# Mutating a helical minibinder against a RiboL-PSP-HEPN domain-containing protein

The surface that the binder covered was a largely hydrophobic stretch of helices, bordered by loops and a few charged side chains. It belonged to a RiboL-PSP-HEPN domain-containing protein from Pseudomonadota, and the sequence used may represent just one domain. Nothing here was measured: all structures and outcomes were computed.

Target sequence: MTTEHVSPKQIKSFRRFFEKLLHGKDFTLIILRCHLLLEEQIRAIVDERLVNPTSLSEACLECHQWICLAEALCPADVEPILWKSAKKLNKLRNDIAHKLDPQGLNERVADFVNGFPSGIEDPNDSLQERFEKSLLSLFILMTALTEKDIIELL

Starting binder, 89 residues: RSRFLRRLLHRLLNRLIASSGDEEDKEVFEELLEIVENSSDKDEFLKDYRELYDEYFSSGEISEDVEFIVFFIKFLAVKFFIIMAQERQ

Predicted structure:
């Protein structure tokens, strides 16, 4: 048992997300999967910056609180749109759970994409394709905030 | 704004170069760093990136982990050039 070697959990979550995103066919399923992976990445950002990260496990923080904490612990010149976009994704997941406006889900997804464009959109991309690319861009930036995990892949 | 991503790209690529035990992996990251530093916009970067990708990854000799890292850097660089272009306007 190798309890002292810390596997780069964040990068493995990102690899799983990337693989599932490429195979995702269901719009709602993509949002639910991405939210789980977002929370994992946000927790990793926080854990890297705390002296005693295990002390937070008992706090039972919600995803919104984790995002706020990650923002507070990161350098101020990290782009604010990163944190705003993470909060929007968390809200999208909550909207699905409440089923408050299924007709408006496309509008809320479009709002997310327009606020955080991937930069690699093709003119013929569907809204789902644009969403997947924006999600990928979000996770790449989140993973970049835990860069030691990227190096450990070598 | 673009200052953060520029610092991140430069730091990450230099760490990848220093950490590579395989000479071919090291060459990939060195060339990628050169492309990031020398490109003036997204389109120029993507053109040079495509040539690098075709050179090193068409044969299947490069590991999946290195290919993933290179893909990861490509997306960071694209975001950097988009932000840089926006600041010029």
């Amino acid at each position: 048992m190798t309890t002292e070697h810390v596997s780069p959990k964040q990068i493995k979550s990102f690899r799983r997300f990337f693989e599932k995103l490429l195979h995702g066919k269901d719009f709602t399923l993509i949002i639910l999967r991405c939210h789980l992976l977002l929370e994992e990445q946000i927790r990793a950002i926080v854990d890297e910056r705390l002296v005693n990260p295990t002390s937070l496990s008992e706090a039972c923080l919600e995803c919104h609180q984790w995002i706020c904490l990650a923002e507070a612990l990161c350098p101020a010149d990290v782009e604010p749109i990163l944190w705003k976009s993470a909060k929007k994704l968390n809200k999208l997941r909550n909207d699905i759970a409440h089923k408050l406006d299924p007709q408006g889900l496309n509008e809320r997804v479009a709002d997310f994409v327009n606020g955080f464009p991937s930069g690699i959109e093709d003119p013929n991309d569907s809204l789902q394709e644009r969403f997947e690319k924006s999600l990928l861009s979000l996770f790449i930036l989140m993973t970049a905030l835990t860069e030691k995990d990227i190096i450990e892949l070598l | 704004r673009s200052r953060f991503l520029r610092r991140l790209l430069h730091r990450l690529l230099n760490r990848l170069i220093a950490s590579s035990g395989d000479e071919e992996d090291k060459e990939v990251f060195e060339e990628l760093l050169e492309i990031v530093e020398n490109s003036s916009d997204k389109d120029e970067f993507l053109k040079d990136y495509r040539e690098l990708y075709d050179e090193y990854f068409s044969s299947g000799e490069i590991s999946e982990d290195v290919e993933f890292i290179v893909f990861f850097i490509k997306f960071l660089a694209v975001k950097f050039f988009i932000i840089m272009a926006q600041e010029r306007q």

In the starting model, the binder laid its fourth helix along this surface, with its first helix alongside. Each variant was made from the best design so far, called the current lead, and compared with it. All mutations were in the binder.

## 1. p.Leu16Ile

Leu16, in the binder's first helix, rested against Ile151 and Leu154 at the target's C-terminal end. With p.Leu16Ile, the binder was predicted to bind much as before, and the starting design remained the current lead. Isoleucine kept the contact with target Leu154 but no longer reached Ile151, which suggested that the latter contact was worth little.

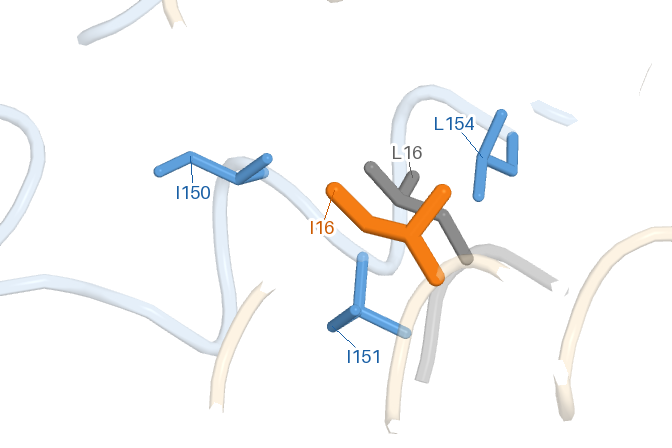
The p.Leu16Ile site, with the old side chain in gray, the new one in orange and target Ile150, Ile151 and Leu154 in blue. In every panel, a dashed line is a polar contact in that particular model; a bond that most other predictions lack is treated as absent in the text.

## 2. p.Lys79Phe

Lys79, in the binder's fourth helix, lay against target Phe116 and Leu141 and hydrogen-bonded to the backbone of Pro117. For the p.Lys79Phe variant, the computed interface was far better, and it became the current lead.

The ring gave up the hydrogen bond, kept both hydrophobic neighbours and also reached target Glu79 and Ile81. Nearby, binder Phe75 gained a contact with target Ser137. A large, flat side chain probably covered this mostly nonpolar site better than the slender lysine had.

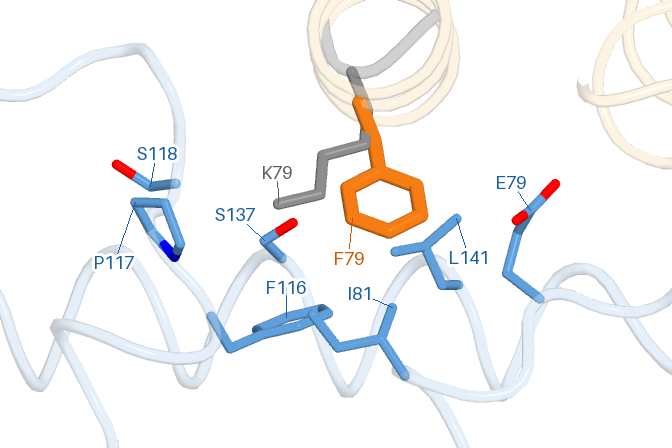
The p.Lys79Phe site among target Glu79, Ile81, Phe116, Pro117 and Leu141.

## 3. p.Phe75Ser

One turn back along that helix, binder Phe75 sat among target Ile120, Leu136, Ser137 and Ile140. The p.Phe75Ser mutation left a far weaker predicted binder and was dropped. The variant could not be placed reliably on the target, so there were no new contacts to inspect. A small, polar serine presumably left bare the hydrophobic patch that the ring had covered.

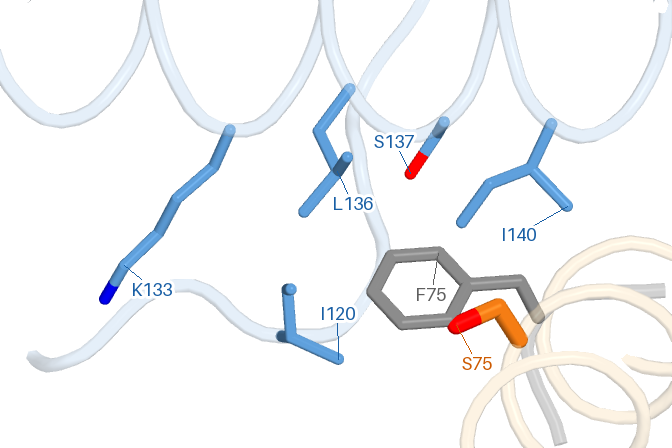
The p.Phe75Ser site with target Ile120, Lys133, Leu136, Ser137 and Ile140.

## 4. p.Leu5Gly, p.Phe72Leu and p.Leu76Asn

Binder Leu5, in the first helix, touched target Glu79. In the fourth helix, Phe72 met target Ile140, Thr143, Ala144 and Ile150, while binder Leu76 met target Ile140, Leu141 and Ala144. According to the prediction, the three mutations made the binder far worse at holding the target, and none was kept.

No trustworthy binding arrangement emerged. Glycine tends to destabilize helices, leucine fills less space than phenylalanine, and asparagine is costly to bury against nonpolar groups. Any of these could have contributed.

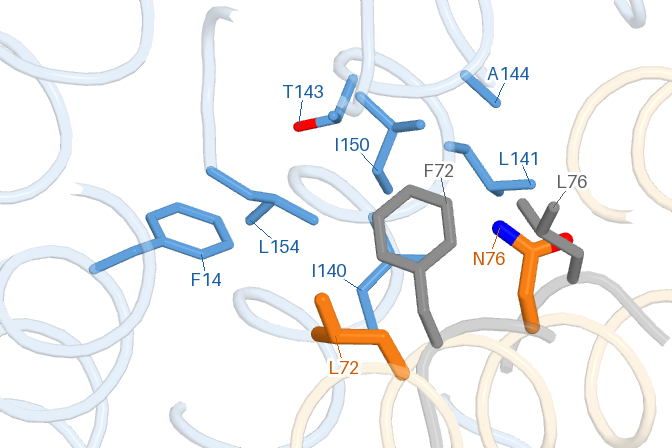
The p.Phe72Leu and p.Leu76Asn sites, with target residues including Ile140, Leu141, Thr143, Ala144 and Ile150.

## 5. p.Arg11Tyr

Arg11, in the binder's first helix, formed a salt bridge with target Glu147. With p.Arg11Tyr, the binder was expected to bind far less avidly, and the current lead stood. Its position on the target became uncertain. Tyrosine could not supply the charge, but that need not have been the whole cause, since a rigid ring may also have fitted poorly where a long, flexible side chain had been.

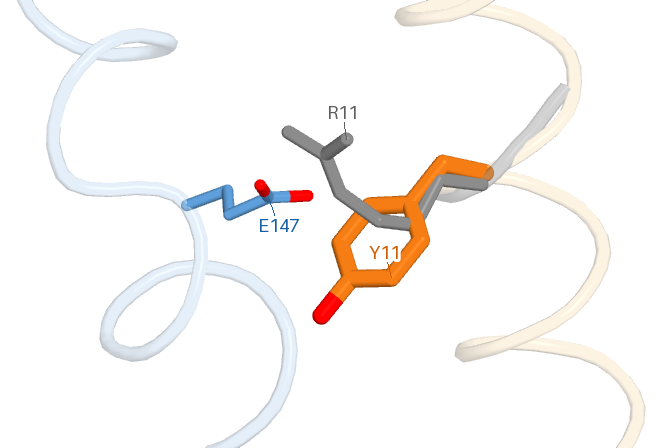
The p.Arg11Tyr variant superimposed on the earlier design's pose, beside target Glu147.

## 6. p.Phe79Val

The binder's recently acquired Phe79 contacted target Glu79, Ile81, Phe116 and Leu141. For the p.Phe79Val variant, modelled binding was far worse, so phenylalanine stayed. The complex was too poorly defined to yield contacts. Hydrophobicity alone seemed insufficient here: valine was probably too short to span the site, and its β-branched shape is also less suited to a helix.

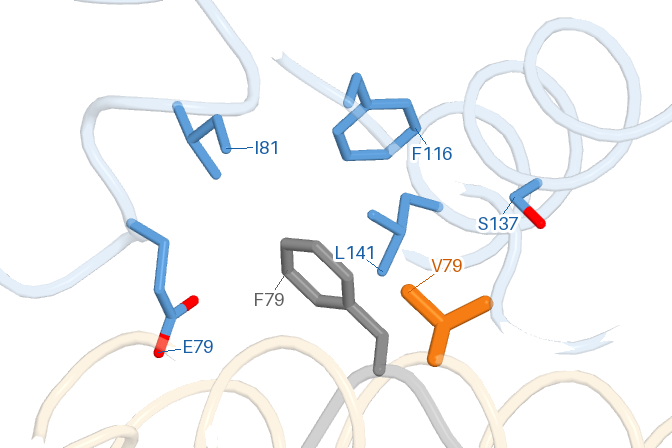
The p.Phe79Val site with target Glu79, Ile81, Phe116, Ser137 and Leu141.

## 7. p.Leu16Ile, p.Leu46Lys and p.Phe68Met

Binder Leu16 lay against target Ile151 and Leu154, and Leu46, in the binder's third helix, grazed target Gly119. Phe68, in its fourth helix, leaned on target Ile11 and Arg15. Together the mutations left a far weaker binder in the prediction, and they were discarded.

There was no dependable model of the complex. Because p.Leu16Ile alone had been tolerated in the starting design, suspicion fell on the new charge at position 46 or the lost ring at 68, but their effects could not be separated.

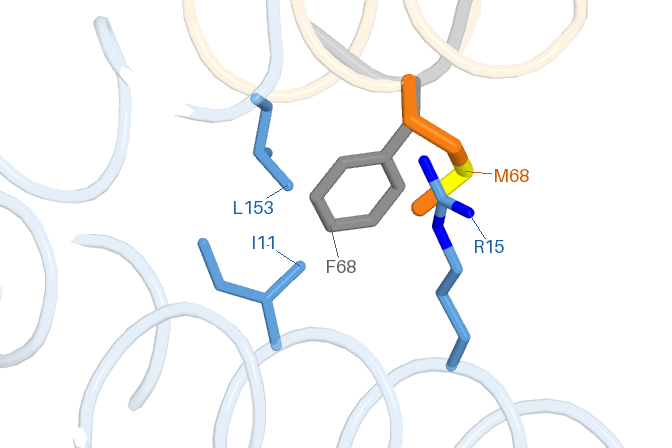
The p.Phe68Met site, with the variant overlaid on the earlier design's pose, near target Ile11, Arg15 and Leu153.

## 8. p.Leu16Met, p.Val66Lys and p.Phe72Ile

Binder Leu16 still touched target Ile151 and Leu154, the latter also brushed by Val66 of the binder's fourth helix. Binder Phe72 covered target Ile140, Thr143, Ala144 and Ile150. The calculation made this combination far worse at holding the target, and the current lead was unchanged.

The binder found no convincing placement. Both variants that replaced Phe72 with a smaller side chain had now fared badly, which hinted that the ring mattered, although each carried other mutations.

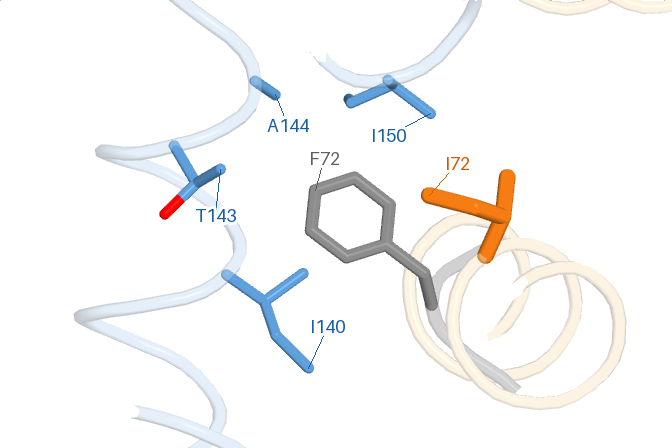
The p.Phe72Ile site, with the variant laid over the earlier design's pose, beside target Ile140, Thr143, Ala144 and Ile150.

## 9. p.Leu12Met, p.Phe68Leu and p.Lys74Met

Leu12, in the binder's first helix, contacted target Ile150 and Ile151. In its fourth helix, Phe68 lay on target Ile11 and Arg15, and binder Lys74 only skimmed target Ile120. With these mutations, the binder was predicted to bind more avidly, and all three passed into the current lead.

The binder shifted on the target. Its Met12 retained target Ile150, its Leu68 now met target Phe14, and its Met74 still hardly reached Ile120. Binder Arg11 and Arg15 gained contacts with target Ile150, and binder Leu16 with target His5. Binder Arg15 and Leu16 both left target Ile151, and the salt bridge from binder Arg11 to target Glu147 disappeared, so it was apparently dispensable in this arrangement. The benefit may have come from the overall reseating, and no single mutation could be credited.

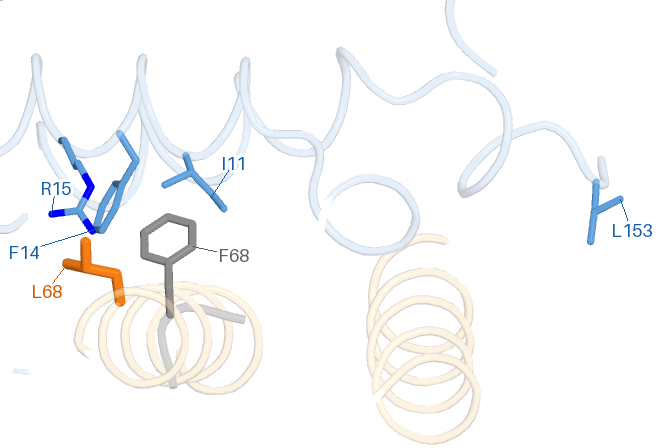
The p.Phe68Leu site with target Ile11, Phe14, Arg15 and Leu153.

## 10. p.Arg1Ser and p.Ile69Thr

Arg1, at the binder's N-terminus, had no persistent partner, while Ile69 in its fourth helix now sat against target Val6 and Ile11. For this double variant, the predicted interface was better, and it became the current lead.

The backbone of Ser1 hydrogen-bonded to target Glu79 and to the backbone of target Asp77. Thr69 kept both of the isoleucine's neighbours, while binder Arg11 lost target Ile150. A better anchored N-terminus was a plausible explanation, though the bonds did not use the serine side chain, and threonine may also have contributed.

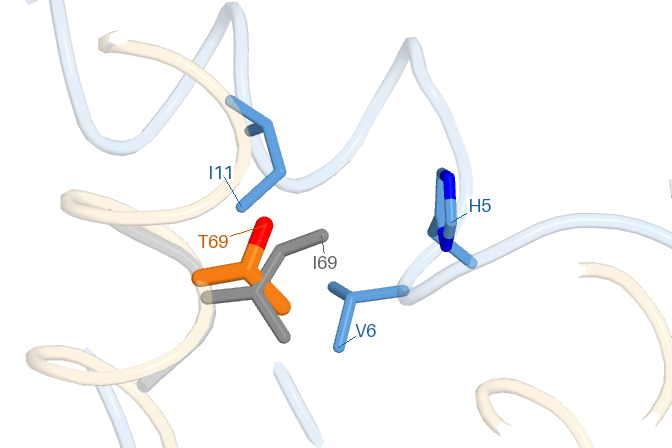
The p.Ile69Thr site with target His5, Val6 and Ile11.

## 11. p.Arg11Leu and p.Met74Val

By this stage, binder Arg11 lay along target Leu153 and Leu154, and binder Met74 had settled onto target Ile120. The two mutations left a weaker predicted binder and were not retained.

Leu11 kept only target Leu153, and Val74 had no consistent contact. Binder Phe4 exchanged target Ile151 for Ile150 and Leu154, binder Arg7 gained a hydrogen bond to the target's Leu153 backbone, and binder Met12 and Arg15 lost target Ile150. Both replacements were shorter, so lost reach at either position may have been responsible.

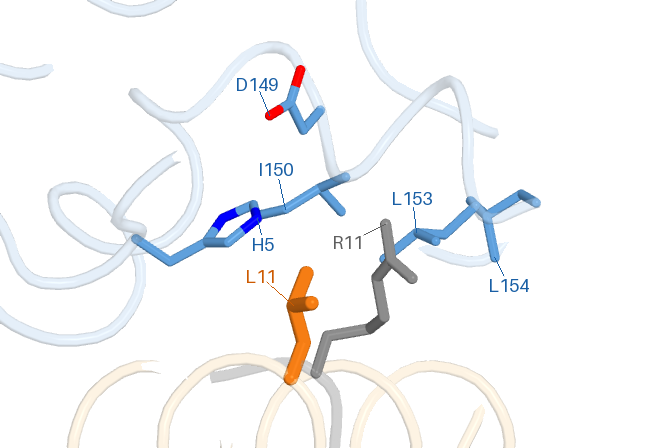
The p.Arg11Leu site with target His5, Asp149, Ile150, Leu153 and Leu154.

## 12. p.Phe79Arg

Binder Phe79 was now surrounded by target Glu79, Ile81, Leu82, Phe116 and Leu141. According to the prediction, p.Phe79Arg made the binder scarcely better or worse at holding the target, and the current lead kept phenylalanine.

Arginine stayed against target Phe116 and hydrogen-bonded to Ser137 and the Pro117 backbone. Binder Phe4 and Arg11 also picked up target Leu154 and Ile150, respectively. With its length and flat guanidinium group, arginine may have occupied the site as valine could not, making up for lost packing with polar bonds.

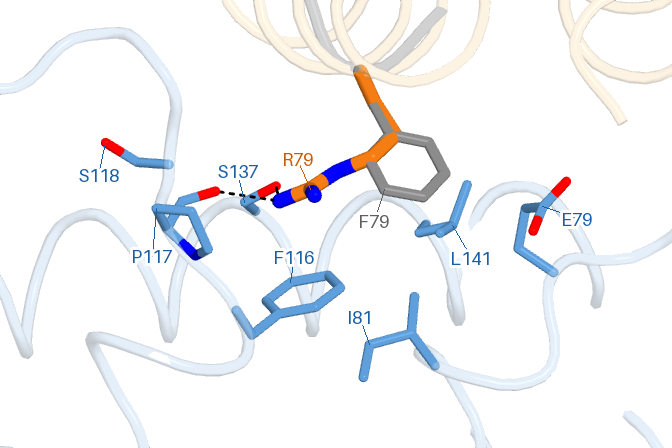
The p.Phe79Arg site among target Glu79, Ile81, Phe116, Pro117, Ser137 and Leu141.

## 13. p.Ser20Ala

Ser20, in the loop after the binder's first helix, made no lasting contact with the target. With p.Ser20Ala, the binder was expected to bind about as before, and the mutation was not adopted. Alanine just grazed target His5, probably too marginal a contact to matter.

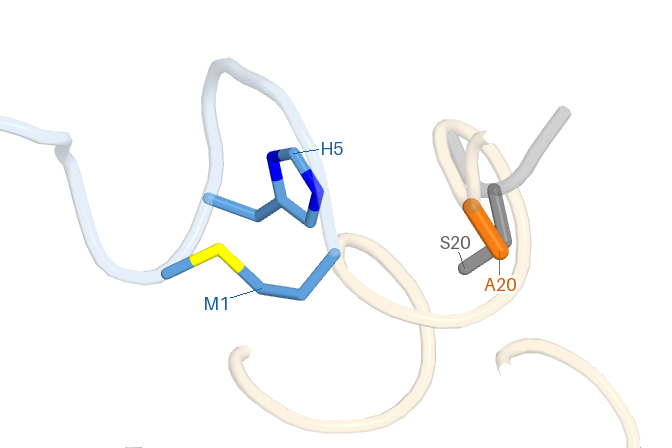
The p.Ser20Ala site with target Met1 and His5.

## 14. p.Lys42His and p.Leu76Phe

Lys42, in the binder's third helix, rested on target Gly119 and hydrogen-bonded to its backbone. Binder Leu76 fitted against target Ile140, Leu141 and Ala144. For this variant, computed binding was far worse, and both mutations were dropped.

His42 lost the hydrogen bond and only just reached the glycine, while Phe76, despite its size, lost target Ile140. New contacts from binder Phe4 to target Leu154 and from binder Arg11 to target Ile150 did not compensate. Histidine may have been too short, the phenyl ring ill-shaped for its site, or both.

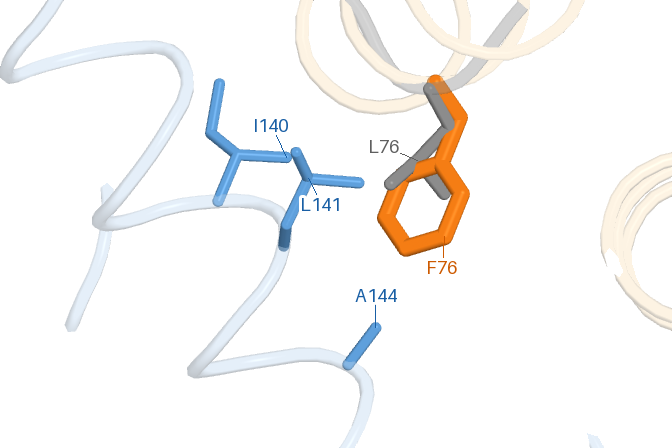
The p.Leu76Phe site with target Ile140, Leu141 and Ala144.

## 15. p.Ser2Asn and p.Phe29Tyr

Ser2, at the start of the binder's first helix, lightly brushed target Glu79, and Phe29 in its second helix no longer had a regular partner on the target. These mutations left a weaker binder in the model, and the current lead stood.

Asn2 remained marginal, Tyr29 made no stable contact, and binder Leu16 lost target His5. These small changes did not clearly explain the decline.

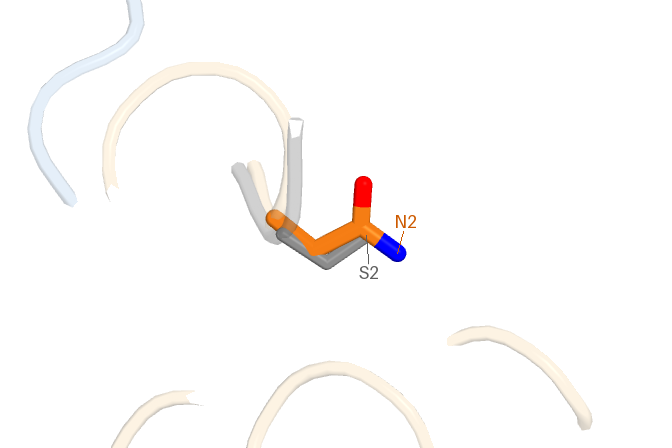
The p.Ser2Asn site, with no target residue near enough to be drawn.

## 16. p.Met12Val, p.Leu16Val and p.Ser20Gln

In the binder's first helix, Met12 touched target Val6 and Ile150, and Leu16 touched target His5 and Val6. Binder Ser20 had no steady partner. The prediction had the triple variant holding the target about equally well, and it was not carried forward.

None of the new side chains engaged the target consistently, and binder Thr69 lost target Val6. These contacts, mostly with the target's N-terminal loop, therefore seemed to contribute little.

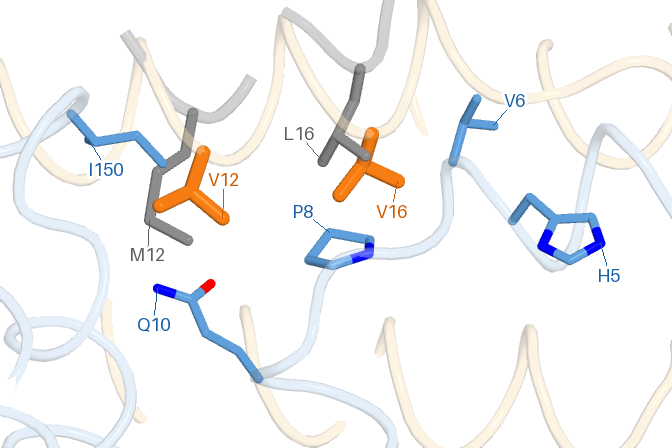
The p.Met12Val and p.Leu16Val sites with target His5, Val6, Pro8, Gln10 and Ile150.

## The best design and what the predictions favored

Variant 10 was the best design, carrying p.Arg1Ser, p.Leu12Met, p.Phe68Leu, p.Ile69Thr, p.Lys74Met and p.Lys79Phe. It was predicted to bind far better than the starting design, and its interface was modelled with confidence.

Final binder: SSRFLRRLLHRMLNRLIASSGDEEDKEVFEELLEIVENSSDKDEFLKDYRELYDEYFSSGEISEDVELTVFFIMFLAVFFFIIMAQERQ

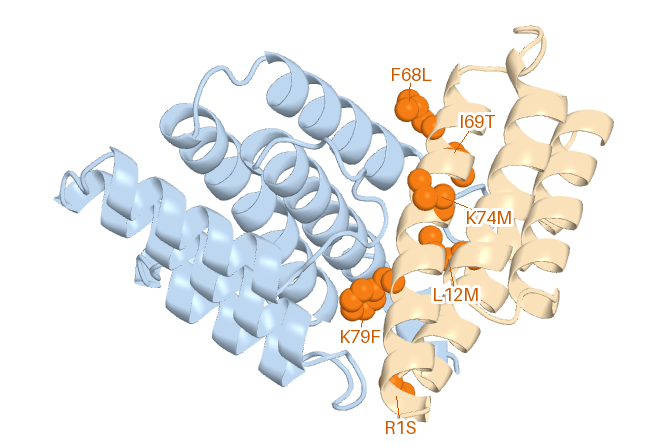
The whole final complex, with the target in pale blue, the binder in pale orange and the side chains that differ from the start as orange spheres.

The predictions favored large hydrophobic side chains along the binder's fourth helix. The clearest evidence was for a ring at position 75, over target Ile120, Leu136 and Ile140, and a large side chain at 79, beside target Phe116, where arginine served about as well as phenylalanine. Binder Phe72 and Leu76, over target Ile140 and Ala144, also seemed worth preserving, as did the hydrogen bond from binder Lys42 to the target backbone, although these residues were only mutated in combinations.

Around this core, the favored design kept long, flexible side chains at positions 11 and 74 and tied its N-terminal backbone to target Asp77 and Glu79. It also matched charges, in pairings never tested directly: binder Arg7 with target Asp77, binder Arg15 with target Glu147, and binder Glu64 and Asp65 with target Arg15. Binder positions 12, 16 and 20 appeared tolerant of change. The predictions argued most clearly against small side chains at 75 or 79 and tyrosine at 11, and more tentatively against shrinking Phe72 or putting a polar or aromatic residue at 76.